Designing a minibinder against a plant leucine-rich repeat protein

A tryptophan stands out at this site, set in a loop between two strands that offer backbone hydrogen bonds and a mix of nonpolar, polar and charged side chains. The target is a leucine-rich repeat-containing N-terminal plant-type domain-containing protein from Coluteocarpeae.

Target sequence: MSSIHITLSFLFLFIFNFQELFAAPTRHLCRPEQRDALLEFKNEFEVRKSSFDECYVNGSYVSPYPKTVSWTNNSDCCYWDGIKCDAKSGEVIELDLSCSCLHGRLHSHTSQIPSIIENLSHLTSLDLSYNQFSGQIPSIIGNLSHLTSLRLRFNQFFWSDSVFTWKALSSKLSRSIS

Starting minibinder: KKYRVDLEITIKEIDGELYLFIRIDIYADSDELEDLKFIIDDDGKIHIIAQNTKKKGGTRRSEFIIKLKK

Backbone model:
């Protein structure tokens, strides 16, 4: 008699101990401040039928869909459509709402825009292209000190003749024109 | 003045050199915005200066590629 008998309780203990042995990476999940800022930003806009049949995004043609439908309070914002987080820190680094069936007017004085600046300070990429956004481009977007990509094409934005400061640029400049 | 615009700004590294790419499309019928010039000052502020040198409007498409020092 050399058979090994594994009861349900020993199997349960083995699974738990095995999970601890292969513990998931200590990944930081989306901070509540980041999630709340994104939800407040979402609440500024309506989902409407897109005026685009397809969009050219990241080298591919894609169909419009409302990415923000996946944005729920009971889920980690790092897994929302259009959100990318840094794998090590859990900071939101990309906000891609391109081709998202969104309609609305951006206001630089609303609490939602300053909240994005304050709580998504590690954002490196912002893409709002292929929507029905309107209003003046909020100059305070340039206060995102890590921002290296800003895409606002194919909307109804307006720009006044004003000074635009992009802090990521100023931290990296020795000016050279080619 | 206010202009309907399409704006795209990116920073890319190409062959070890850092570049700033700026694309601006202006949708206007104004002669006064036929040509755009931009300046980046030492503080990193981007200034867009409209040069009143043209008649007849339409869509103006401008691309700027600026080599940055890493």
């Amino acid at each position: 008699m050399s058979s090994i008998h594994i009861t349900l309780s020993f199997l349960f203990l083995f699974i738990f101990n095995f999970q601890e042995l292969f513990a998931a990476p200590t990944r930081h999940l989306c901070r509540p401040e980041q999630r709340d800022a994104l939800l407040e930003f979402k609440n500024e806009f309506e989902v409407r039928k897109s005026s685009f049949d397809e969009c050219y995004v990241n080298g591919s043609y894609v169909s419009p869909y409302p990415k923000t439908v996946s944005w729920t309070n009971n889920s980690d914002c790092c897994y929302w459509d259009g959100i990318k987080c840094d794998a090590k820190s859990g900071e939101v680094i990309e906000l891609d709402l391109s081709c998202s069936c969104l309609h609305g007017r951006l206001h630089s004085h609303t609490s939602q825009i300053p909240s994005i600046i304050e709580n998504l300070s590690h954002l490196t990429s912002l893409d709002l292209s292929y929507n029905q956004f309107s209003g003046q481009i909020p100059s305070i977007i340039g206060n995102l000190s890590h921002l290296t990509s800003l895409r606002l094409r194919f909307n109804q934005f307006f720009w006044s003749d004003s000074v635009f400061t992009w802090k990521a640029l100023s931290s990296k400049l020795s000016r050279s024109i080619s | 003045k206010k202009y309907r615009v399409d704006l795209e700004i990116t920073i890319k590294e190409i062959d070890g050199e850092l570049y700033l790419f700026i694309r601006i499309d202006i949708y206007a019928d104004s002669d006064e915005l036929e040509d755009l010039k931009f300046i980046i000052d030492d503080d990193g502020k981007i200034h867009i200066i409209a040069q009143n040198t043209k008649k007849k409007g339409g869509t103006r498409r401008s691309e700027f590629i600026i080599k940055l020092k890493k």

All structures and binding effects here are computed, not measured. Binder residues run from 1 to 70; any numbered above 100 belong to the target. Each candidate is built on and compared with the template, the best design so far, and only improvements carry forward.

1. Does R60K bring about stronger binding than that of the template? Result: No; predicted binding is about the same. Neither arginine nor lysine makes steady contact with the target from this spot on the binder's fifth strand.

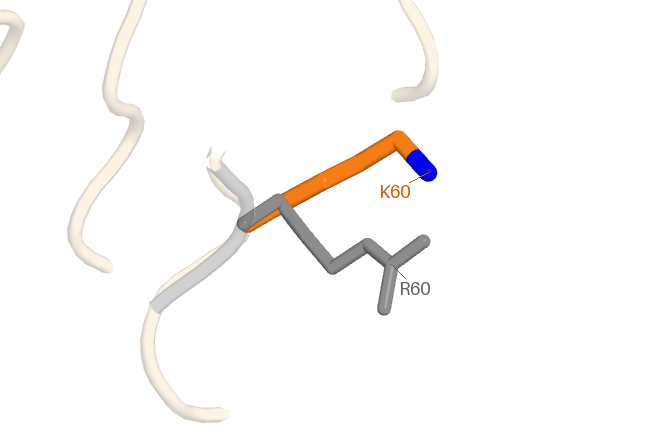
R60K, with the old side chain gray and the new one orange; target residues, blue in close-ups, are too distant to appear here. Each close-up shows one of several predicted models, with close polar atoms joined by dashes; the description keeps to bonds found in a majority of the models.

2. True or false: R23K, I40V, K45N and H47K together alter binding very little? Result: True, as modelled. On the binder's fourth strand, Asn45 trades Val163 for Lys167 and a hydrogen bond with Ser170, while Lys47 still meets Val163. Val40 loses Leu173, Lys23 only grazes Arg153, and Ile46 loses its backbone bond with Phe164, so gains and losses may cancel.

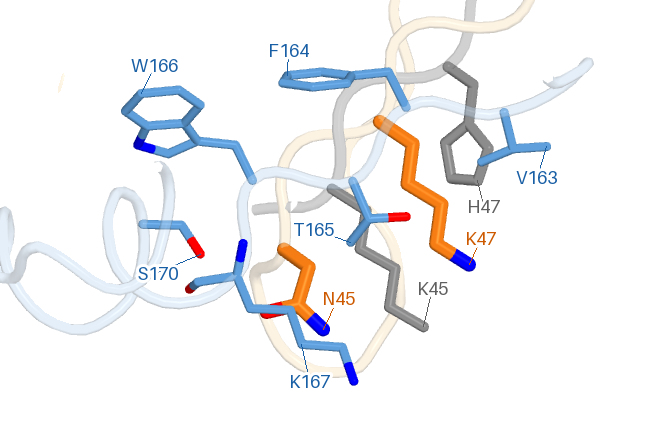
K45N and H47K beside target residues Val163 to Lys167 and Ser170.

3. R23D: good idea or bad idea for binding? Result: Neither, really; predicted binding holds steady. Arg23, on the second strand, lies against the like-charged Arg153. Aspartate removes that repulsion but hardly reaches Arg153, which may explain why nothing is gained.

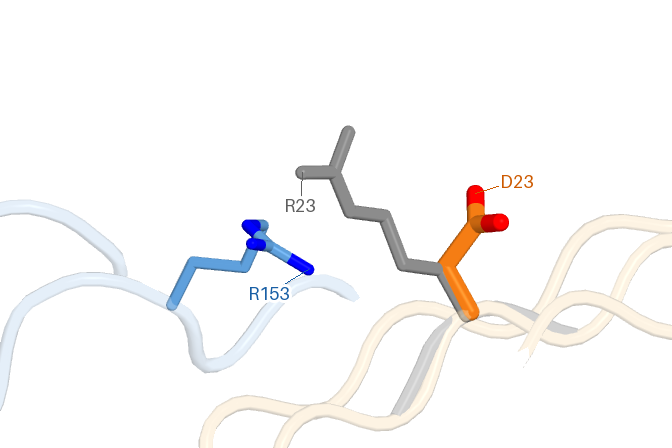
R23D beside target Arg153.

4. In which direction does K2D push binding? Result: Nowhere; computed binding stays put. Lys2, in the binder's opening loop, only brushes the target. Aspartate settles against Phe158, apparently too small a gain to matter.

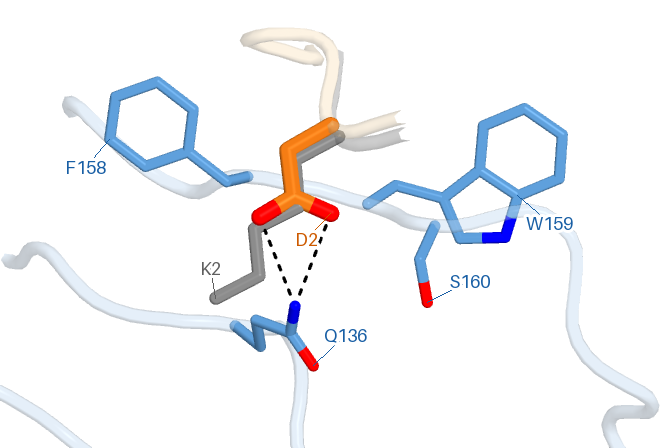
K2D with target Gln136, Phe158, Trp159 and Ser160.

5. Could L7E, G44N and K45T weaken the interaction? Result: Yes, predicted binding is far weaker. No reliable bound arrangement emerges. In the template, Leu7 on the first strand rests against Ile137 and pairs its backbone with Leu152. A charge in that nonpolar spot is a plausible cause, though the other changes may contribute.

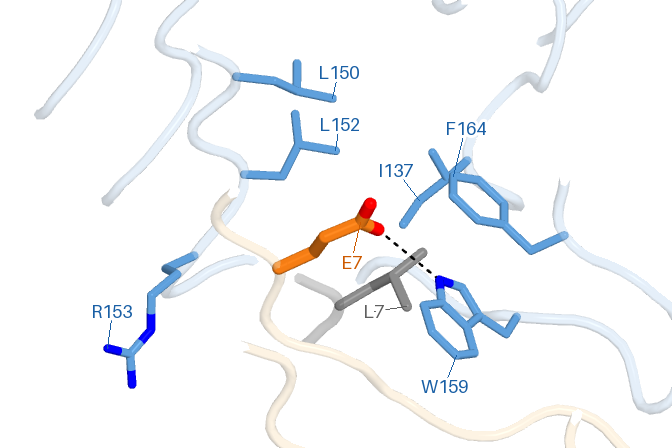
L7E among target Ile137, Leu150, Leu152, Trp159 and Phe164.

6. Would R4L, I39H and K67R make this binder worse or better? Result: Neither, by prediction. At the start of the first strand, Leu4 keeps arginine's contacts with Gln156 and Phe158 but loses the hydrogen bond to Asn155, which seems dispensable. His39 and Arg67 have no lasting target contact.

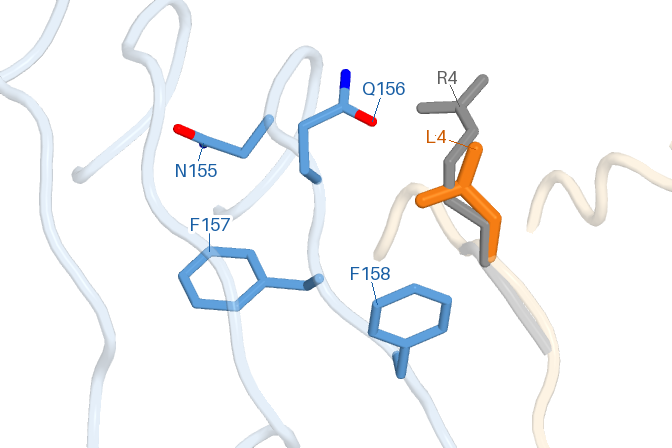
R4L alongside target residues Asn155 to Phe158.

7. Do D6E, L7S, R23V and K69N bring about stronger binding? Result: No, modelled binding weakens sharply. The binder can no longer be placed with confidence. Small, polar serine probably cannot replace Leu7 against Ile137, but Asp6 and Arg23, both neighbours of Arg153, change too, so the cause is uncertain.

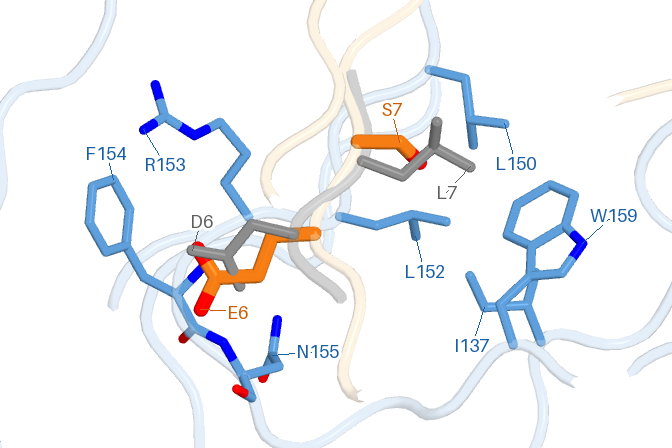
L7S and D6E near target Ile137, Leu152, Arg153 and Phe154.

8. True or false: L7F, G44I and K67R leave binding much like the template's? Result: False; predicted binding deteriorates. Phe7 keeps Ile137 and reaches Leu150 and Phe164, but the binder shifts and Ile46 loses its backbone bond with Phe164. The ring may be too bulky, although replacing flexible Gly44 could also move the binder.

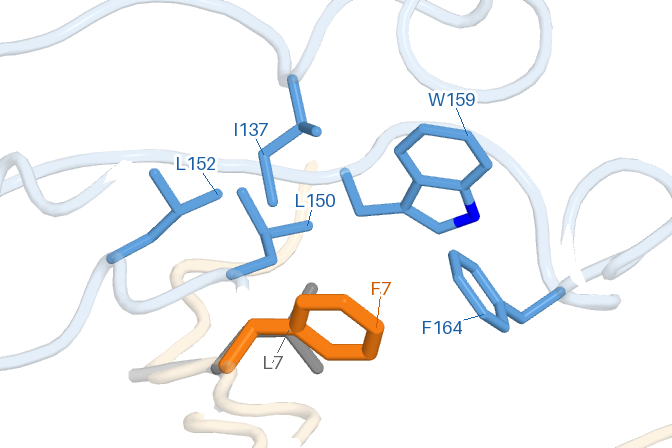
L7F with target Ile137, Leu150, Leu152, Trp159 and Phe164.

9. L7M, I40W, K45Y and I46T: good idea or bad idea? Result: Bad idea; computed affinity drops. Met7 adds Phe164 and Trp40 finds Trp166, but the binder sits differently. Tyr45 leaves Val163 and Thr165, while Thr46 gives up Leu169 and the backbone bond with Phe164. A loosened fourth strand may outweigh the new contacts.

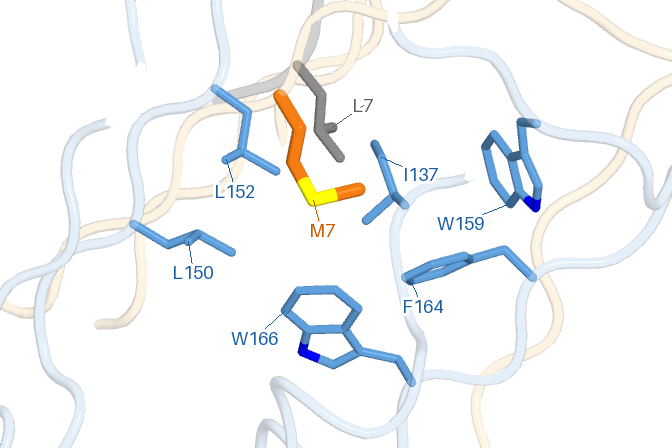
L7M near target Ile137, Leu150, Phe164 and Trp166.

10. In which direction does E8R push binding? Result: Steeply downward, in the prediction. Glu8, on the first strand, lies against Arg151 and Arg153 and forms a salt bridge with the former. With arginine there, no dependable complex is found, most likely because attraction turns into repulsion.

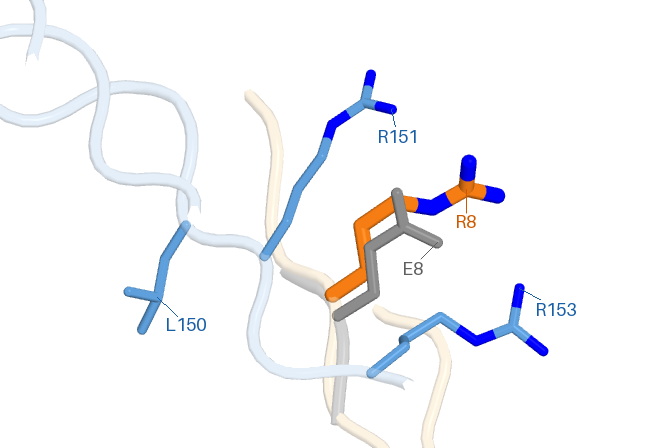
E8R beside target Leu150, Arg151 and Arg153.

11. Could T10I, L36F and K45N weaken the interaction? Result: Unlikely; they are predicted to strengthen it, and this candidate becomes the template. Ile10 leans on Arg151, which threonine only skimmed, and Phe36 reaches Trp159 from the third strand, where leucine had no steady contact. Asn45 meets Lys167, and Ile46 switches its backbone bond from Phe164 to Trp166. Added nonpolar contact plausibly helps, but no change is tested alone.

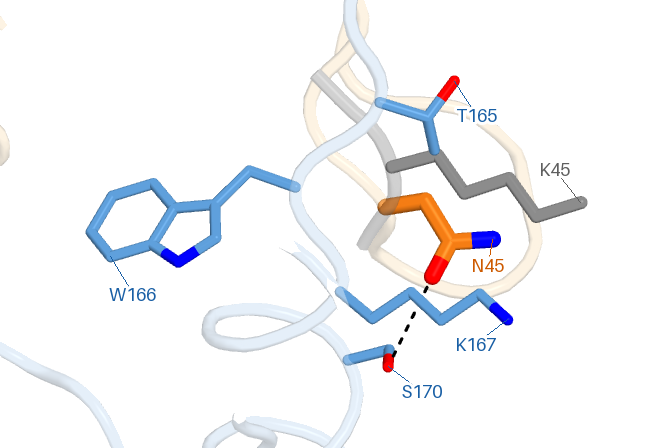
K45N near target Thr165, Trp166, Lys167 and Ser170, with the earlier binder overlaid on the candidate's pose.

12. Would I46L make this binder worse or better? Result: Better, as modelled, so Leu46 joins the template. This fourth-strand residue keeps both its backbone bond and its packing with Trp166 but leaves Leu169, while Leu68 gains Leu173. The contacts do not clearly explain the improvement.

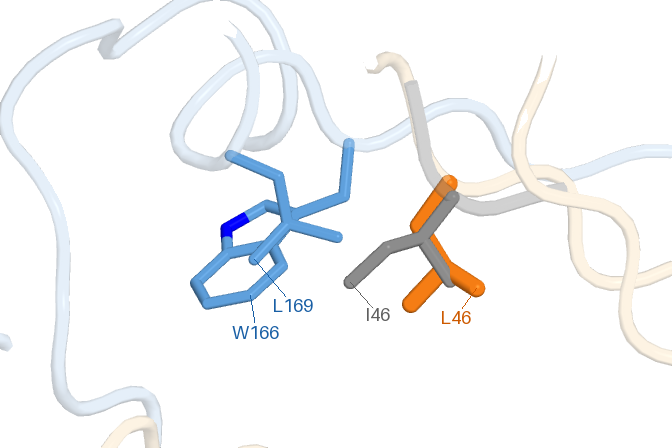
I46L beside target Trp166 and Leu169.

13. Do R4H, L7Y, I10H and D42L give stronger binding than the template's? Result: No, predicted binding is much weaker. His4 loses Phe158, yet Tyr7 adds packing with Leu152 and His10 hydrogen-bonds to Ser149; Leu42 has no steady contact. This hardly explains so large a drop, though tyrosine's bulk and hydroxyl may suit the nonpolar surroundings of position 7 poorly.

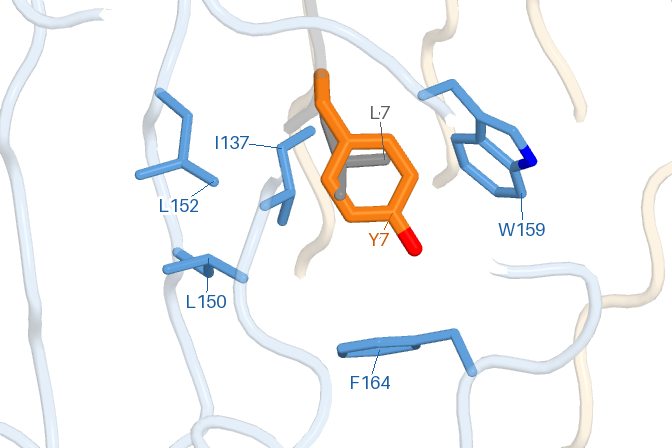
L7Y among target Ile137, Leu150, Leu152, Trp159 and Phe164.

14. True or false: Y3F, I11Q, E34L and A50P make very little difference? Result: False; computed binding improves, and all four enter the template. Leu34 on the third strand reaches Trp159, where glutamate had no steady contact. Pro50 exchanges a backbone bond with Ser162 for packing along Ser160 to Ser162. Phe3 and Gln11 keep their backbone bonds, though Gln11 loses Trp166, Leu169 and Lys172. Better coverage of the Trp159 loop may be responsible, but the credit cannot be divided.

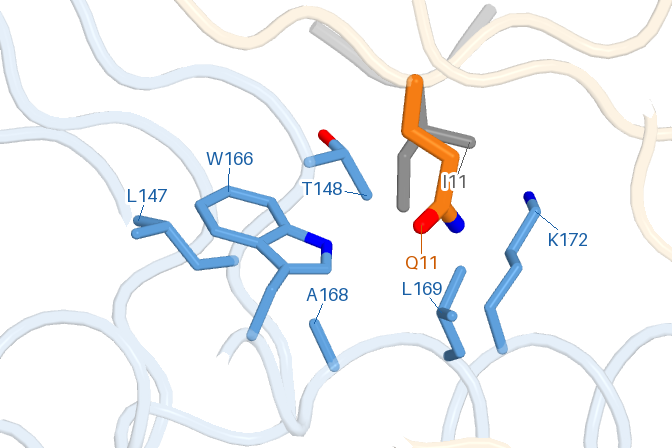
I11Q near target Thr148, Trp166, Leu169 and Lys172.

15. K2E, H47F and G57N: good idea or bad idea? Result: Neither; expected affinity holds steady and the template stays. Glu2 removes a like charge near Arg105 and hydrogen-bonds to Gln136. Phe47 gains Val163 but forfeits histidine's hydrogen bond to Thr165, perhaps offsetting the gains. Asn57 has no steady target contact.

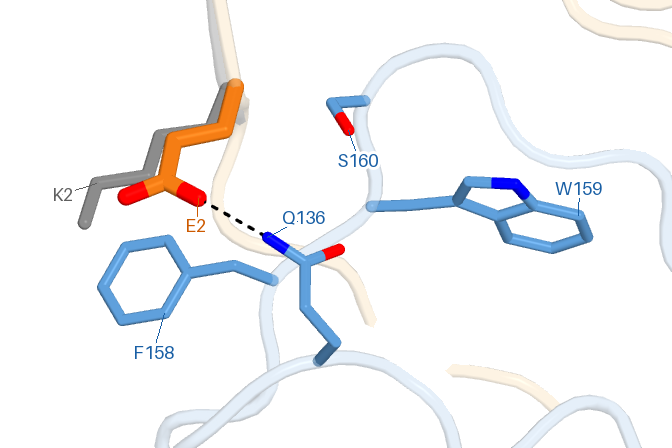
K2E with target Gln136, Phe158, Trp159 and Ser160.

16. In which direction do K2A, E8Q, I9Y and L68F push binding? Result: Far downward, by prediction. Gln8 still lies against both arginines but loses the salt bridge, and Tyr9 trades Phe164 for Thr148. Ala2 loses Ser160, and Phe68 moves from Leu169 to Lys172. The missing charge is a likely factor, given E8R, though tyrosine may also crowd a nonpolar patch.

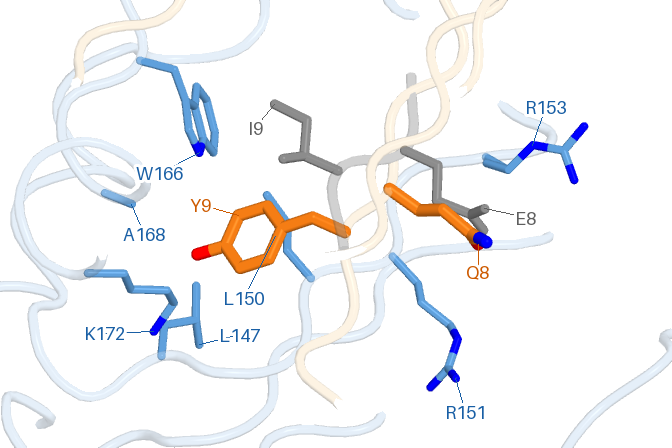
I9Y and E8Q near target Leu150, Arg151, Arg153 and Trp166.

The best design is candidate 14, which carries Y3F, T10I, I11Q, E34L, L36F, K45N, I46L and A50P. It is predicted to bind far better than the start, with a confidently modelled interface.

Final sequence: KKFRVDLEIIQKEIDGELYLFIRIDIYADSDELLDFKFIIDDDGNLHIIPQNTKKKGGTRRSEFIIKLKK

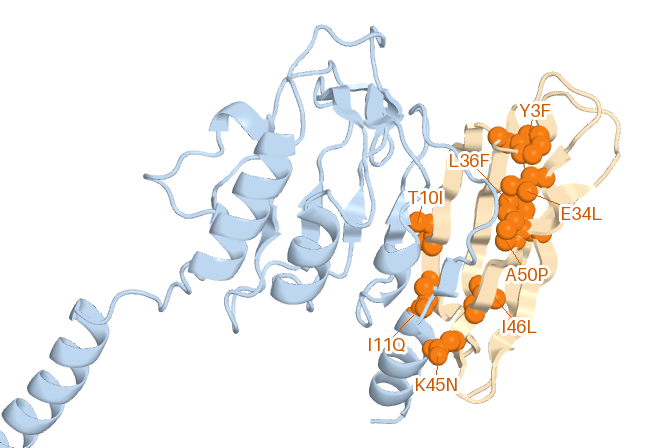
The final complex, with the target pale blue, the binder pale orange and side chains that differ from the start as orange spheres.

What does this target want from a binder? The predictions favor backbone pairing along two stretches: binder residues 3 to 11 with target Thr148 to Trp159, and Leu46 and Ile48 with Trp166 and Phe164. On the first strand they favor aliphatic Val5, Leu7 and Ile9 against the target's nonpolar surface, and an acidic residue at position 8 facing Arg151. Leucine is preferred to isoleucine at 46. Nonpolar side chains at 34 and 36 beside Trp159, along with Ile10 and Pro50, accompany predicted gains, though only in combinations.

The predictions argue against reversing the charge of Glu8, and probably against neutralizing it or enlarging Ile9. Every candidate that replaces Leu7 fares worse, although each carries other changes too. Positions 2, 4, 23, 47 and 60 appear more forgiving.